# Design review: a nanobody against Immunity protein 51

The nanobody covered a surface of Immunity protein 51 made up of a partly hydrophobic helix, an aspartate-rich loop, neighbouring strands and the acidic C-terminus. All structures and binding outcomes here were computed, not measured.

Target sequence: MDYKNINKRIAPFTLLVFDEDPQKVRGSLIYYPDGEYRQEVFDTREDEGVEGNGYDWASLALVFLEEKMPELSDAIDFDPEGSMFCAYSSNVDALARFALGLKEFCDDIDTMKDLFSRAELD

Starting nanobody: EVQLVESGGGLVQAGGSLRLSCAASGFRFRLLSMGWYRQAPGKQRVVVASIRILHRAYYSNSVKGRFTISRDNAKNTVYLQMNSLKPEDTAVYYCAKESADGILNEVDDFDYWGQGTQVTVSS

A model of the two together, with the target as the first chain:
């Protein structure tokens, strides 16, 4: 798997792969919200307290996982913080496919707004 | 300040039931994987059950079919319903947040563990 190539395609997200022990390979997909990238999506629910932080990105990513990539649901978990979106998996190929799908989804702002309208907020 | 407070433990006869609660505060709860762990005297703390996103649950083989993990996100609370209890279930039970590092089997002095709740099952 050429994760360096994948990382060029998924900006502003970053895929981190931990493969020092080939029996314990794992990965994390991270993003530090900057208040600019796709902020207009989160602003659609500003009156509900949505700020576009790491928790809000995880809420959006969950509805994307459920509706658009449900076959990955058993492989993907989230560990967000206020300053950082994080998804993780021991199945790095699944995480890479999730990252590519999520990036493509985020290139379509109208679809992002539609799915986010159905997101359960934290 | 992050806090996890376990409750619901006690002394119970073999075959009995207990329901443990873990109240969480200081972090957003719904999107995180939470777990129940236990530590018997002289043993390492081990996973008992976890509840992940989309209500997916995992159970250790020793409790599968007897214990049920659940969550109430509106109350920031994780539960462990413990049925058909055995003396081997005697331990201090802890709840904890799982992390992306996935260190499930390490014995550690974690700041994010609560005080735990004692479960004692008599024969």
């Amino acid at each position: 798997m050429d994760y360096k190539n994948i990382n060029k395609r998924i900006a502003p997200f970053t895929l981190l792969v931990f493969d020092e022990d080939p029996q314990k390979v794992r990965g994390s997909l991270i993003y530090y919200p900057d208040g600019e990238y796709r902020q207009e999506v989160f602003d659609t629910r500003e009156d509900e307290g949505v700020e576009g932080n790491g928790y809000d990105w995880a809420s959006l990513a969950l509805v994307f996982l459920e509706e658009k990539m449900p076959e990955l649901s058993d492989a993907i978990d989230f560990d967000p913080e206020g300053s950082m979106f994080c998804a993780y998996s021991s199945n790095v190929d699944a995480l890479a496919r999730f990252a590519l799908g999520l990036k493509e989804f985020c290139d379509d702002i109208d679809t992002m707004k539609d799915l986010f309208s159905r997101a359960e907020l934290d | 300040e992050v806090q996890l407070v376990e409750s619901g433990g006690g002394l119970v006869q073999a075959g009995g039931s207990l329901r443990l609660s873990c109240a969480a505060s200081g972090f957003r709860f719904r999107l995180l994987s939470m777990g129940w762990y236990r530590q018997a005297p002289g043993k390492q703390r081990v996973v008992v059950a976890s509840i992940r996103i989309l209500h997916r649950a995992y159970y250790s083989n020793s409790v599968k079919g007897r214990f049920t993990i659940s969550r109430d996100n509106a109350k920031n609370t994780v539960y462990l319903q413990m049925n058909s209890l055995k003396p081997e279930d005697t331990a201090v039970y802890y709840c904890a947040k799982e992390s992306a590092d996935g260190i499930l089997n390490e014995v550690d002095d974690f700041d994010y563990w609560g005080q735990g709740t004692q479960v004692t099952v008599s024969s």

Numbering is sequential along each chain rather than by an antibody scheme, and residues are the binder's unless assigned to the target.

## 1. Positions 31 and 101

With leucine 31 to phenylalanine and aspartate 101 to serine, predicted recognition was poorer than in the starting design. Leu31 in CDR1 had rested against target Ala58, Leu62 and Asp122, while Asp101 in CDR3 grazed target Arg26. No reliable pose emerged, possibly because the ring crowded the helix.

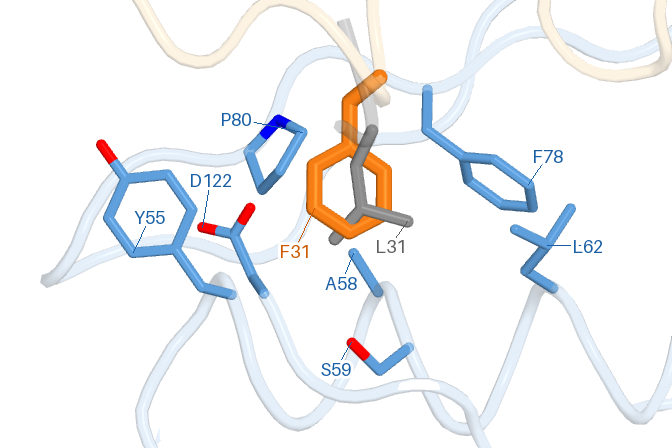
Leucine 31 to phenylalanine near target Ala58 and Leu62, with the old side chain gray, the new one orange and target residues blue. Dashes in these pictures mark polar contacts in a single prediction; some don't hold up in repeat predictions, and the text doesn't count them.

## 2. Positions 54 and 99

Leucine 54 to valine with serine 99 to methionine was predicted to make a far worse binder. Leu54 in CDR2 had lain against target Leu62 and Glu66, and Ser99 in CDR3 had brushed target Asp79 and Tyr88. The variant could not be placed confidently; valine may have been too short, or methionine too long.

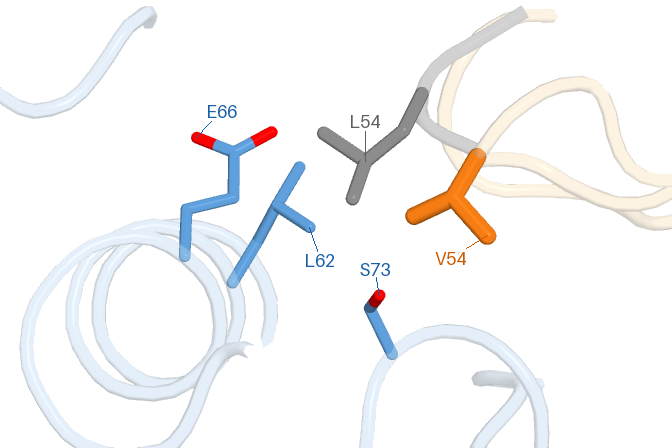
Leucine 54 to valine beside target Leu62 and Glu66.

## 3. Positions 32 and 104

When leucine 32 to tyrosine and leucine 104 to tyrosine were modelled, the complex was stabilized. Tyr32 kept leucine's packing against target Asp79 and Pro80 and added a hydrogen bond to the proline's backbone, which a leucine side chain cannot make. Position 104 in CDR3, previously without a steady partner, now grazed target Arg26. Elsewhere, Arg30 exchanged hydrogen bonds for a salt bridge to target Glu120. Both mutations were carried forward, their separate contributions unknown.

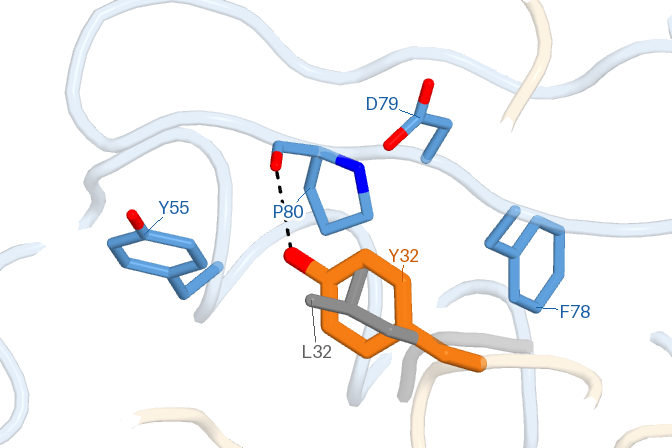
Leucine 32 to tyrosine beside target Asp79 and Pro80.

## 4. Positions 98 and 99

For glutamate 98 to tyrosine with serine 99 to arginine, predicted binding deteriorated sharply. Both original residues had only skimmed target Tyr88, so added bulk seemed a likelier cause than lost contacts, though there was no dependable pose to check.

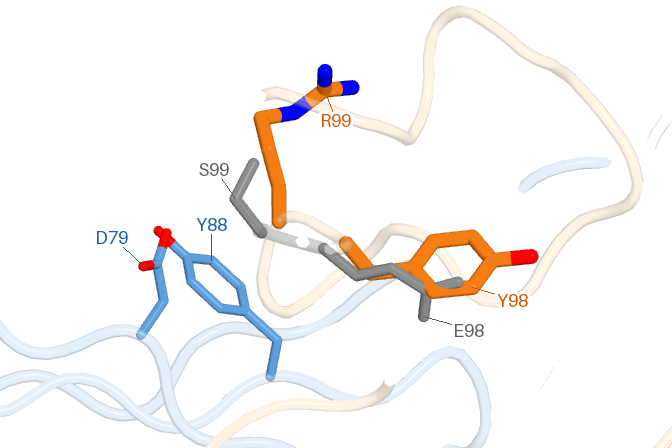
Glutamate 98 to tyrosine and serine 99 to arginine near target Asp79 and Tyr88.

## 5. Positions 30 and 33

Arginine 30 to tryptophan with serine 33 to histidine left expected affinity much lower. In CDR1, Arg30 had formed salt bridges with target Glu120 and Asp122, and Ser33 had hydrogen-bonded to target Asp77. No convincing complex formed; lost charge or crowding by either ring could have been responsible.

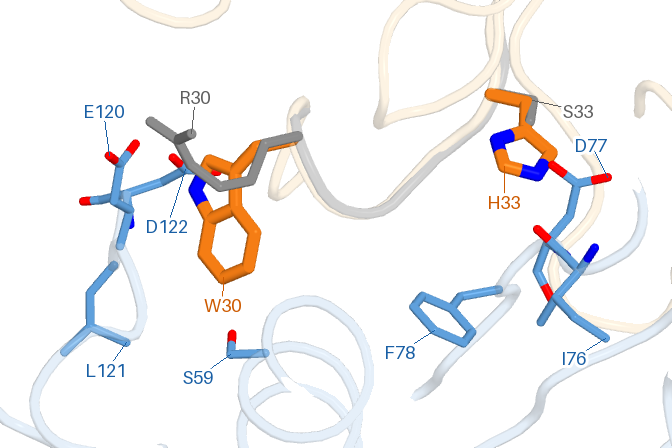
Arginine 30 to tryptophan and serine 33 to histidine, laid onto the earlier pose near target Asp77, Glu120 and Asp122.

## 6. Positions 30 and 52

Against the running best, arginine 30 to histidine with arginine 52 to threonine was computed to be far worse. Arg30 had paired with the acidic C-terminus, and Arg52 in CDR2 with target Asp77. The binder moved to a different pose, with His30 at target Asp93 and Arg97 and Thr52 at target Glu104, suggesting that one or both arginines had anchored it.

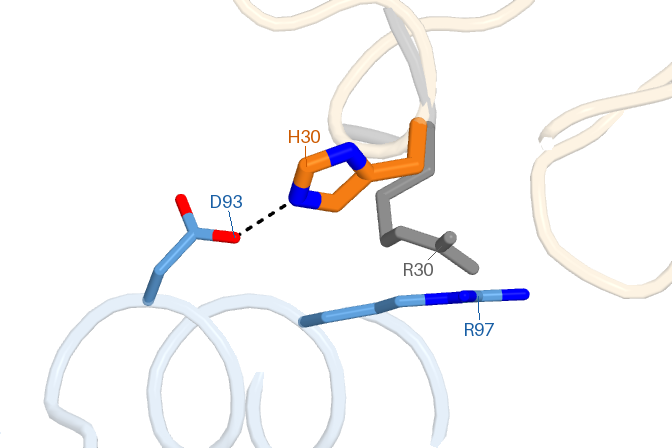
Arginine 30 to histidine near target Asp93 and Arg97, with the old binder laid onto the new pose.

## 7. Positions 30 and 31

With arginine 30 to tyrosine and leucine 31 to tyrosine, predicted recognition was much poorer. Leu31 had nestled among target Tyr55, Ala58 and Pro80, where a ring may not fit, and tyrosine could not replace Arg30's charge. The variant found no trustworthy placement.

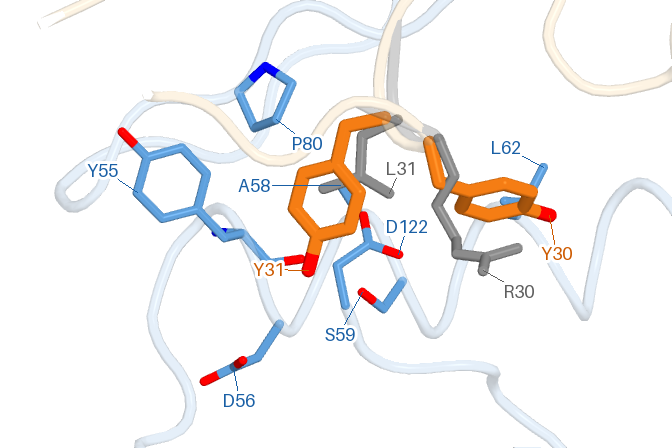
Arginine 30 and leucine 31 to tyrosine, laid onto the earlier pose near target Tyr55, Ala58 and Asp122.

## 8. Positions 54 and 56

Leucine 54 to lysine with arginine 56 to lysine gave a far worse predicted binder. Leu54 had contacted target Leu62, Leu65, Glu66 and Ser73, while Arg56 paired with target Asp74. The new pose was uncertain, but a charge against those leucines would plausibly be costly.

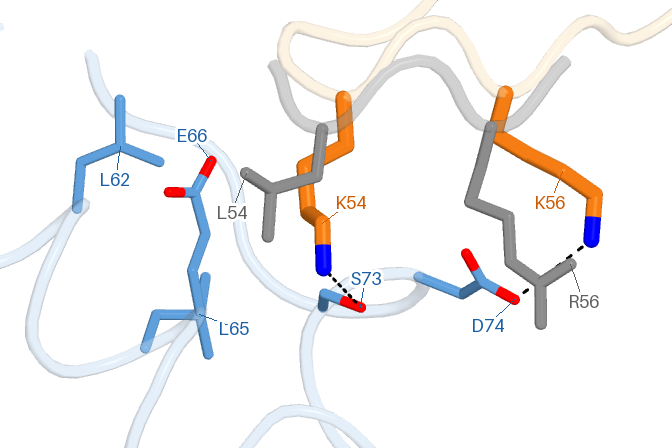
Leucine 54 and arginine 56 to lysine near target Leu62, Leu65 and Asp74.

## 9. Positions 32 and 100

When tyrosine 32 to arginine and alanine 100 to serine were modelled, the complex was strongly destabilized. Tyr32 had covered target Asp79 and Pro80, and Ala100 had sat against target Asp79 and Tyr88, its backbone bonded to the aspartate. With no clear pose, disturbed packing was only a possible explanation.

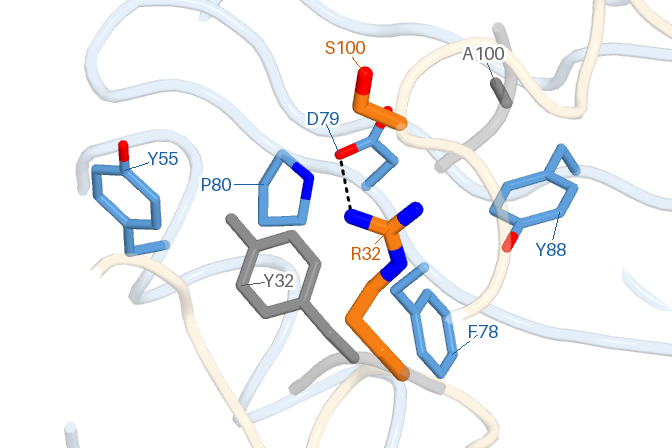
Tyrosine 32 to arginine and alanine 100 to serine near target Asp79, Pro80 and Tyr88.

## 10. Positions 56 and 99

For arginine 56 to glycine with serine 99 to threonine, predicted binding improved. Gly56 gave up the salt bridge to target Asp74 and Thr99 stayed peripheral, so local contacts did not explain the gain. Elsewhere, Asp101 gained a salt bridge to target Arg26 and Tyr104 reached target Ser90, perhaps because CDR3 settled differently. Both mutations joined the running best.

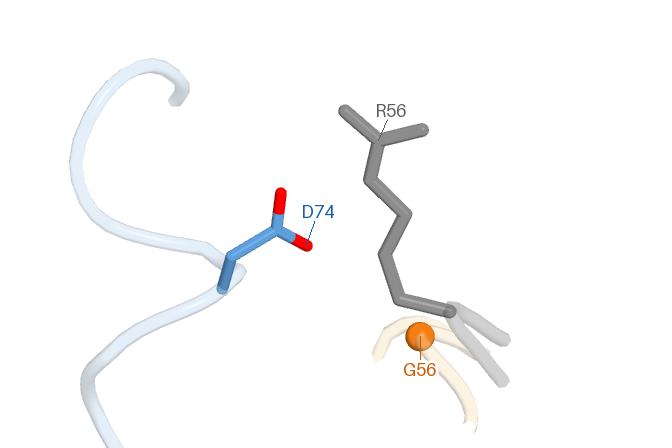
Arginine 56 to glycine beside target Asp74.

## 11. Positions 31 and 56

Leucine 31 to tyrosine with glycine 56 to isoleucine left expected affinity far lower. Leu31 had fitted against target Tyr55, Ala58 and Pro80, whereas Gly56 hardly met the target. No credible pose resulted, as with every ring tried at 31, although none was tested alone.

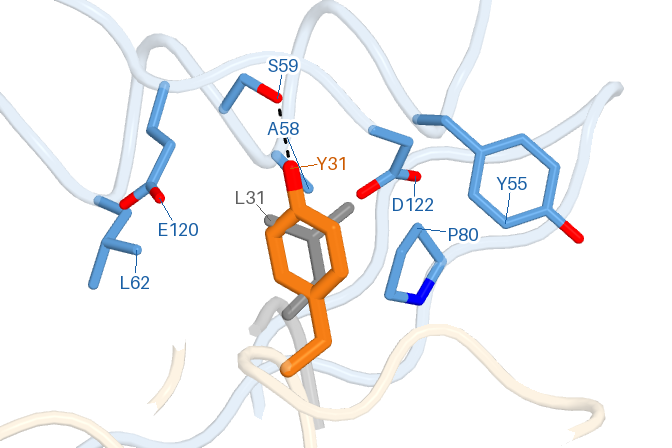
Leucine 31 to tyrosine among target Tyr55, Ala58 and Pro80.

## 12. Positions 103 and 104

Isoleucine 103 to glutamine with tyrosine 104 to tryptophan was computed to be worse than the running best. Ile103 had spanned target Arg26, Tyr88, Ser89 and Ser90; polar glutamine kept only the tyrosine. Tyr104 had engaged target Lys24, Val25 and Ser90, hydrogen-bonding to the valine's backbone. Tryptophan leaned on target Arg26 instead, and Asp101's salt bridge disappeared.

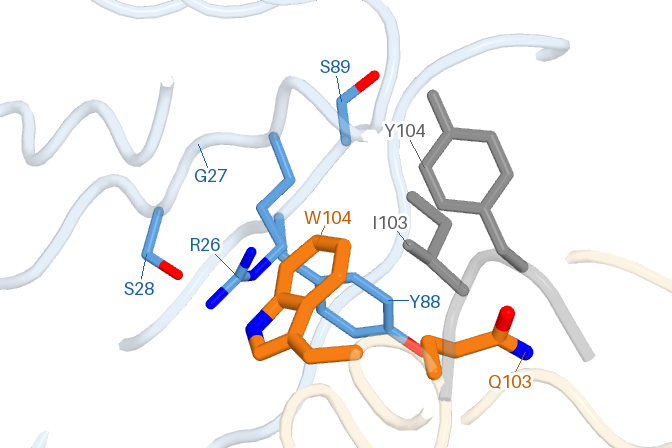
Isoleucine 103 to glutamine and tyrosine 104 to tryptophan near target Arg26 and Tyr88, with the old binder laid onto the new pose.

## 13. Positions 101 and 104

With aspartate 101 to phenylalanine and tyrosine 104 to glycine, predicted recognition was poorer. Neither new residue held a steady contact, so the pairing with target Arg26 and the tyrosine's grip were gone. Glu106 also lost its salt bridge to target Lys24, suggesting a looser CDR3.

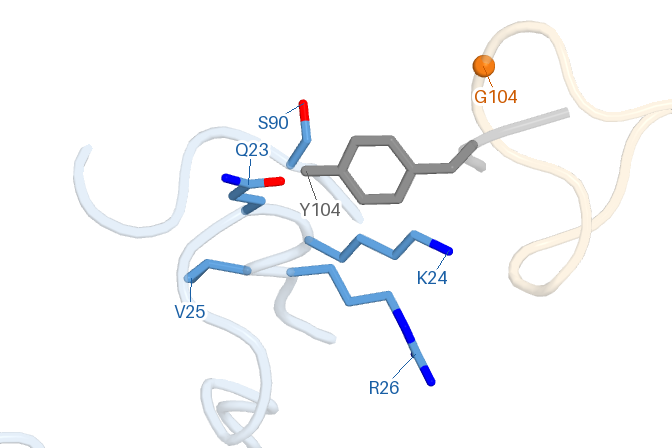
Tyrosine 104 to glycine near target Lys24, Val25 and Ser90.

## 14. Positions 30 and 103

Arginine 30 to lysine with isoleucine 103 to methionine was predicted to make a worse binder. Methionine kept isoleucine's partners. Lysine still touched target Glu120 and Asp122 but formed no salt bridges, hinting that charge alone could not replace arginine's broad guanidinium group. Arg28 gained a bridge to target Asp122, while Asp101 lost its own to target Arg26.

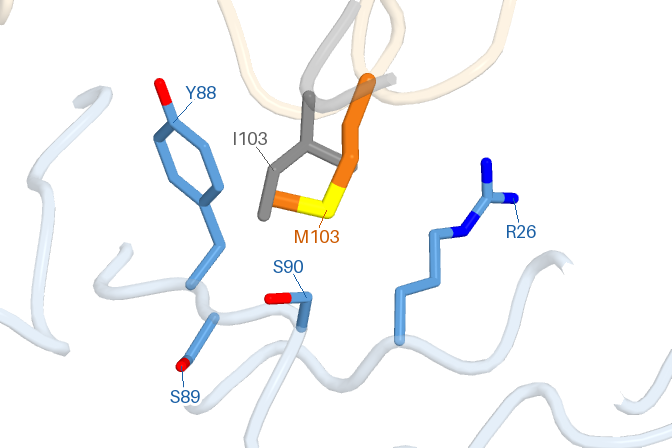
Isoleucine 103 to methionine beside target Arg26 and Tyr88.

## 15. Positions 103 and 104

When isoleucine 103 to leucine and tyrosine 104 to leucine were modelled, the complex was greatly destabilized. Leu103 no longer reached target Ser89 or Ser90, and Leu104 met only target Arg26, without tyrosine's hydrogen bond. Salt bridges from Asp101 to target Arg26 and Arg30 to target Asp122 also vanished. Hydrophobicity alone was apparently insufficient here.

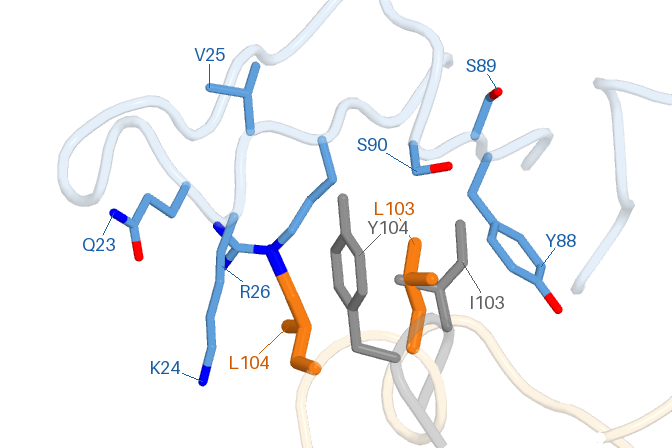
Isoleucine 103 and tyrosine 104 to leucine near target Val25, Arg26 and Tyr88.

## 16. Positions 52 and 54

For arginine 52 to lysine with leucine 54 to asparagine, predicted binding deteriorated. Lysine preserved arginine's contacts with target Asp74 and Asp77. Asparagine left the patch around target Leu62 and Leu65 to hydrogen-bond with target Asp74, making lost hydrophobic packing the likelier cause, though not an isolated one.

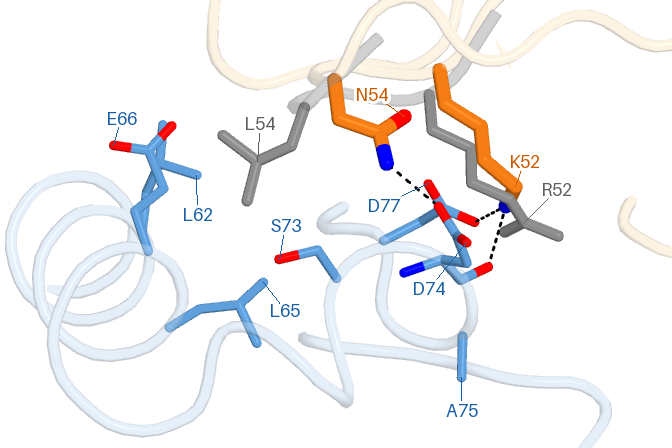
Arginine 52 to lysine and leucine 54 to asparagine near target Leu62, Asp74 and Asp77.

## 17. Positions 33 and 104

Serine 33 to alanine with tyrosine 104 to glycine left expected affinity lower. Alanine touched target Asp77 but lacked serine's hydrogen-bonding hydroxyl, although Ile53's backbone gained a bond there. Glycine again abandoned target Lys24, Val25 and Ser90, and Asp101's salt bridge was lost.

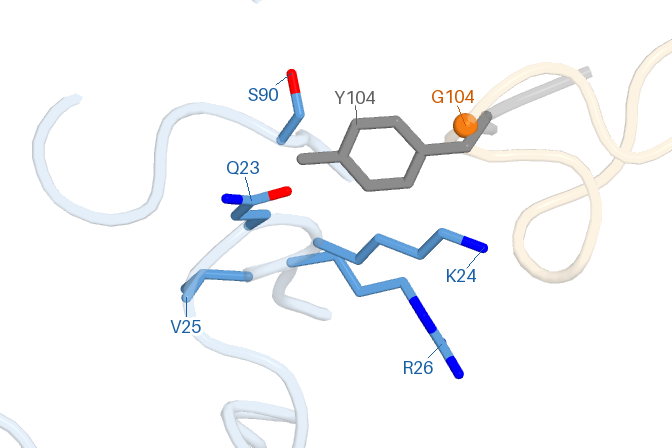
Tyrosine 104 to glycine near target Lys24, Val25 and Arg26.

## 18. Positions 53 and 98

Isoleucine 53 to valine with glutamate 98 to arginine was computed to be better than the running best. Valine retained the packing against target Leu62 and Phe78, Arg98 stayed as peripheral as the glutamate, and Tyr104 lost target Ser90. These contacts did not explain the gain, though the charge reversal may have suited the acidic target. Both mutations were kept.

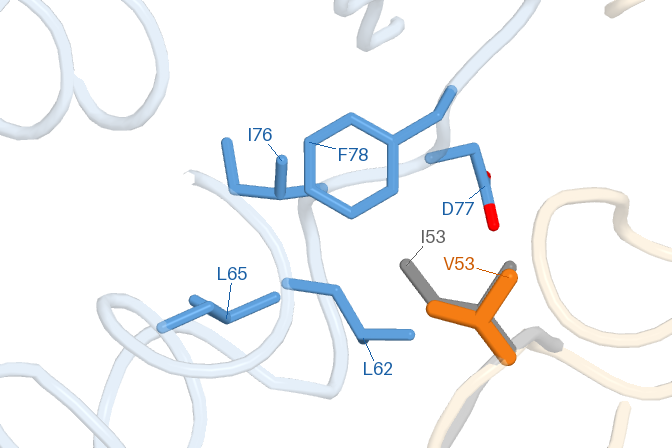
Isoleucine 53 to valine beside target Leu62 and Phe78.

## The resulting design and the target's preferences

Variant 18 was the overall best, with a confidently modelled interface and far better predicted binding than the start. It carried Tyr32, Val53, Gly56, Arg98, Thr99 and Tyr104.

Final nanobody: EVQLVESGGGLVQAGGSLRLSCAASGFRFRLYSMGWYRQAPGKQRVVVASIRVLHGAYYSNSVKGRFTISRDNAKNTVYLQMNSLKPEDTAVYYCAKRTADGIYNEVDDFDYWGQGTQVTVSS

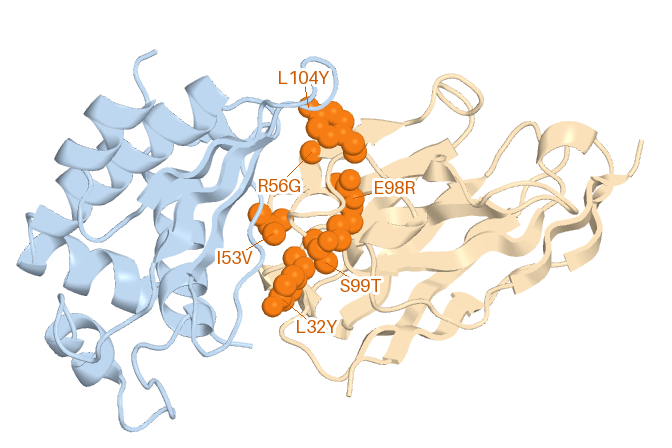
The final complex, with the target pale blue, the binder pale orange and side chains that differ from the start as orange spheres.

Because mutations came in pairs, preferences at single positions remained inferences. Against the acidic regions, the predictions favored Arg30 at the target's C-terminus, with a positive residue at 52 and a small hydrogen-bonding one at 33 facing target Asp77. Along the helix they favored aliphatic side chains at 31, 53 and 54, and around target Asp79, Tyr32 and a compact Ala100. In CDR3 they favored Ile103 on target Tyr88, Tyr104 at target Val25, and acids at 101 and 106 opposite target Arg26 and Lys24. The salt bridge from 56 was dispensable.

The predictions disfavored variants with rings at 31, polar or shorter residues at 54, long side chains at 99, or replacements for Arg30, Ile103 or Tyr104, even conservative ones.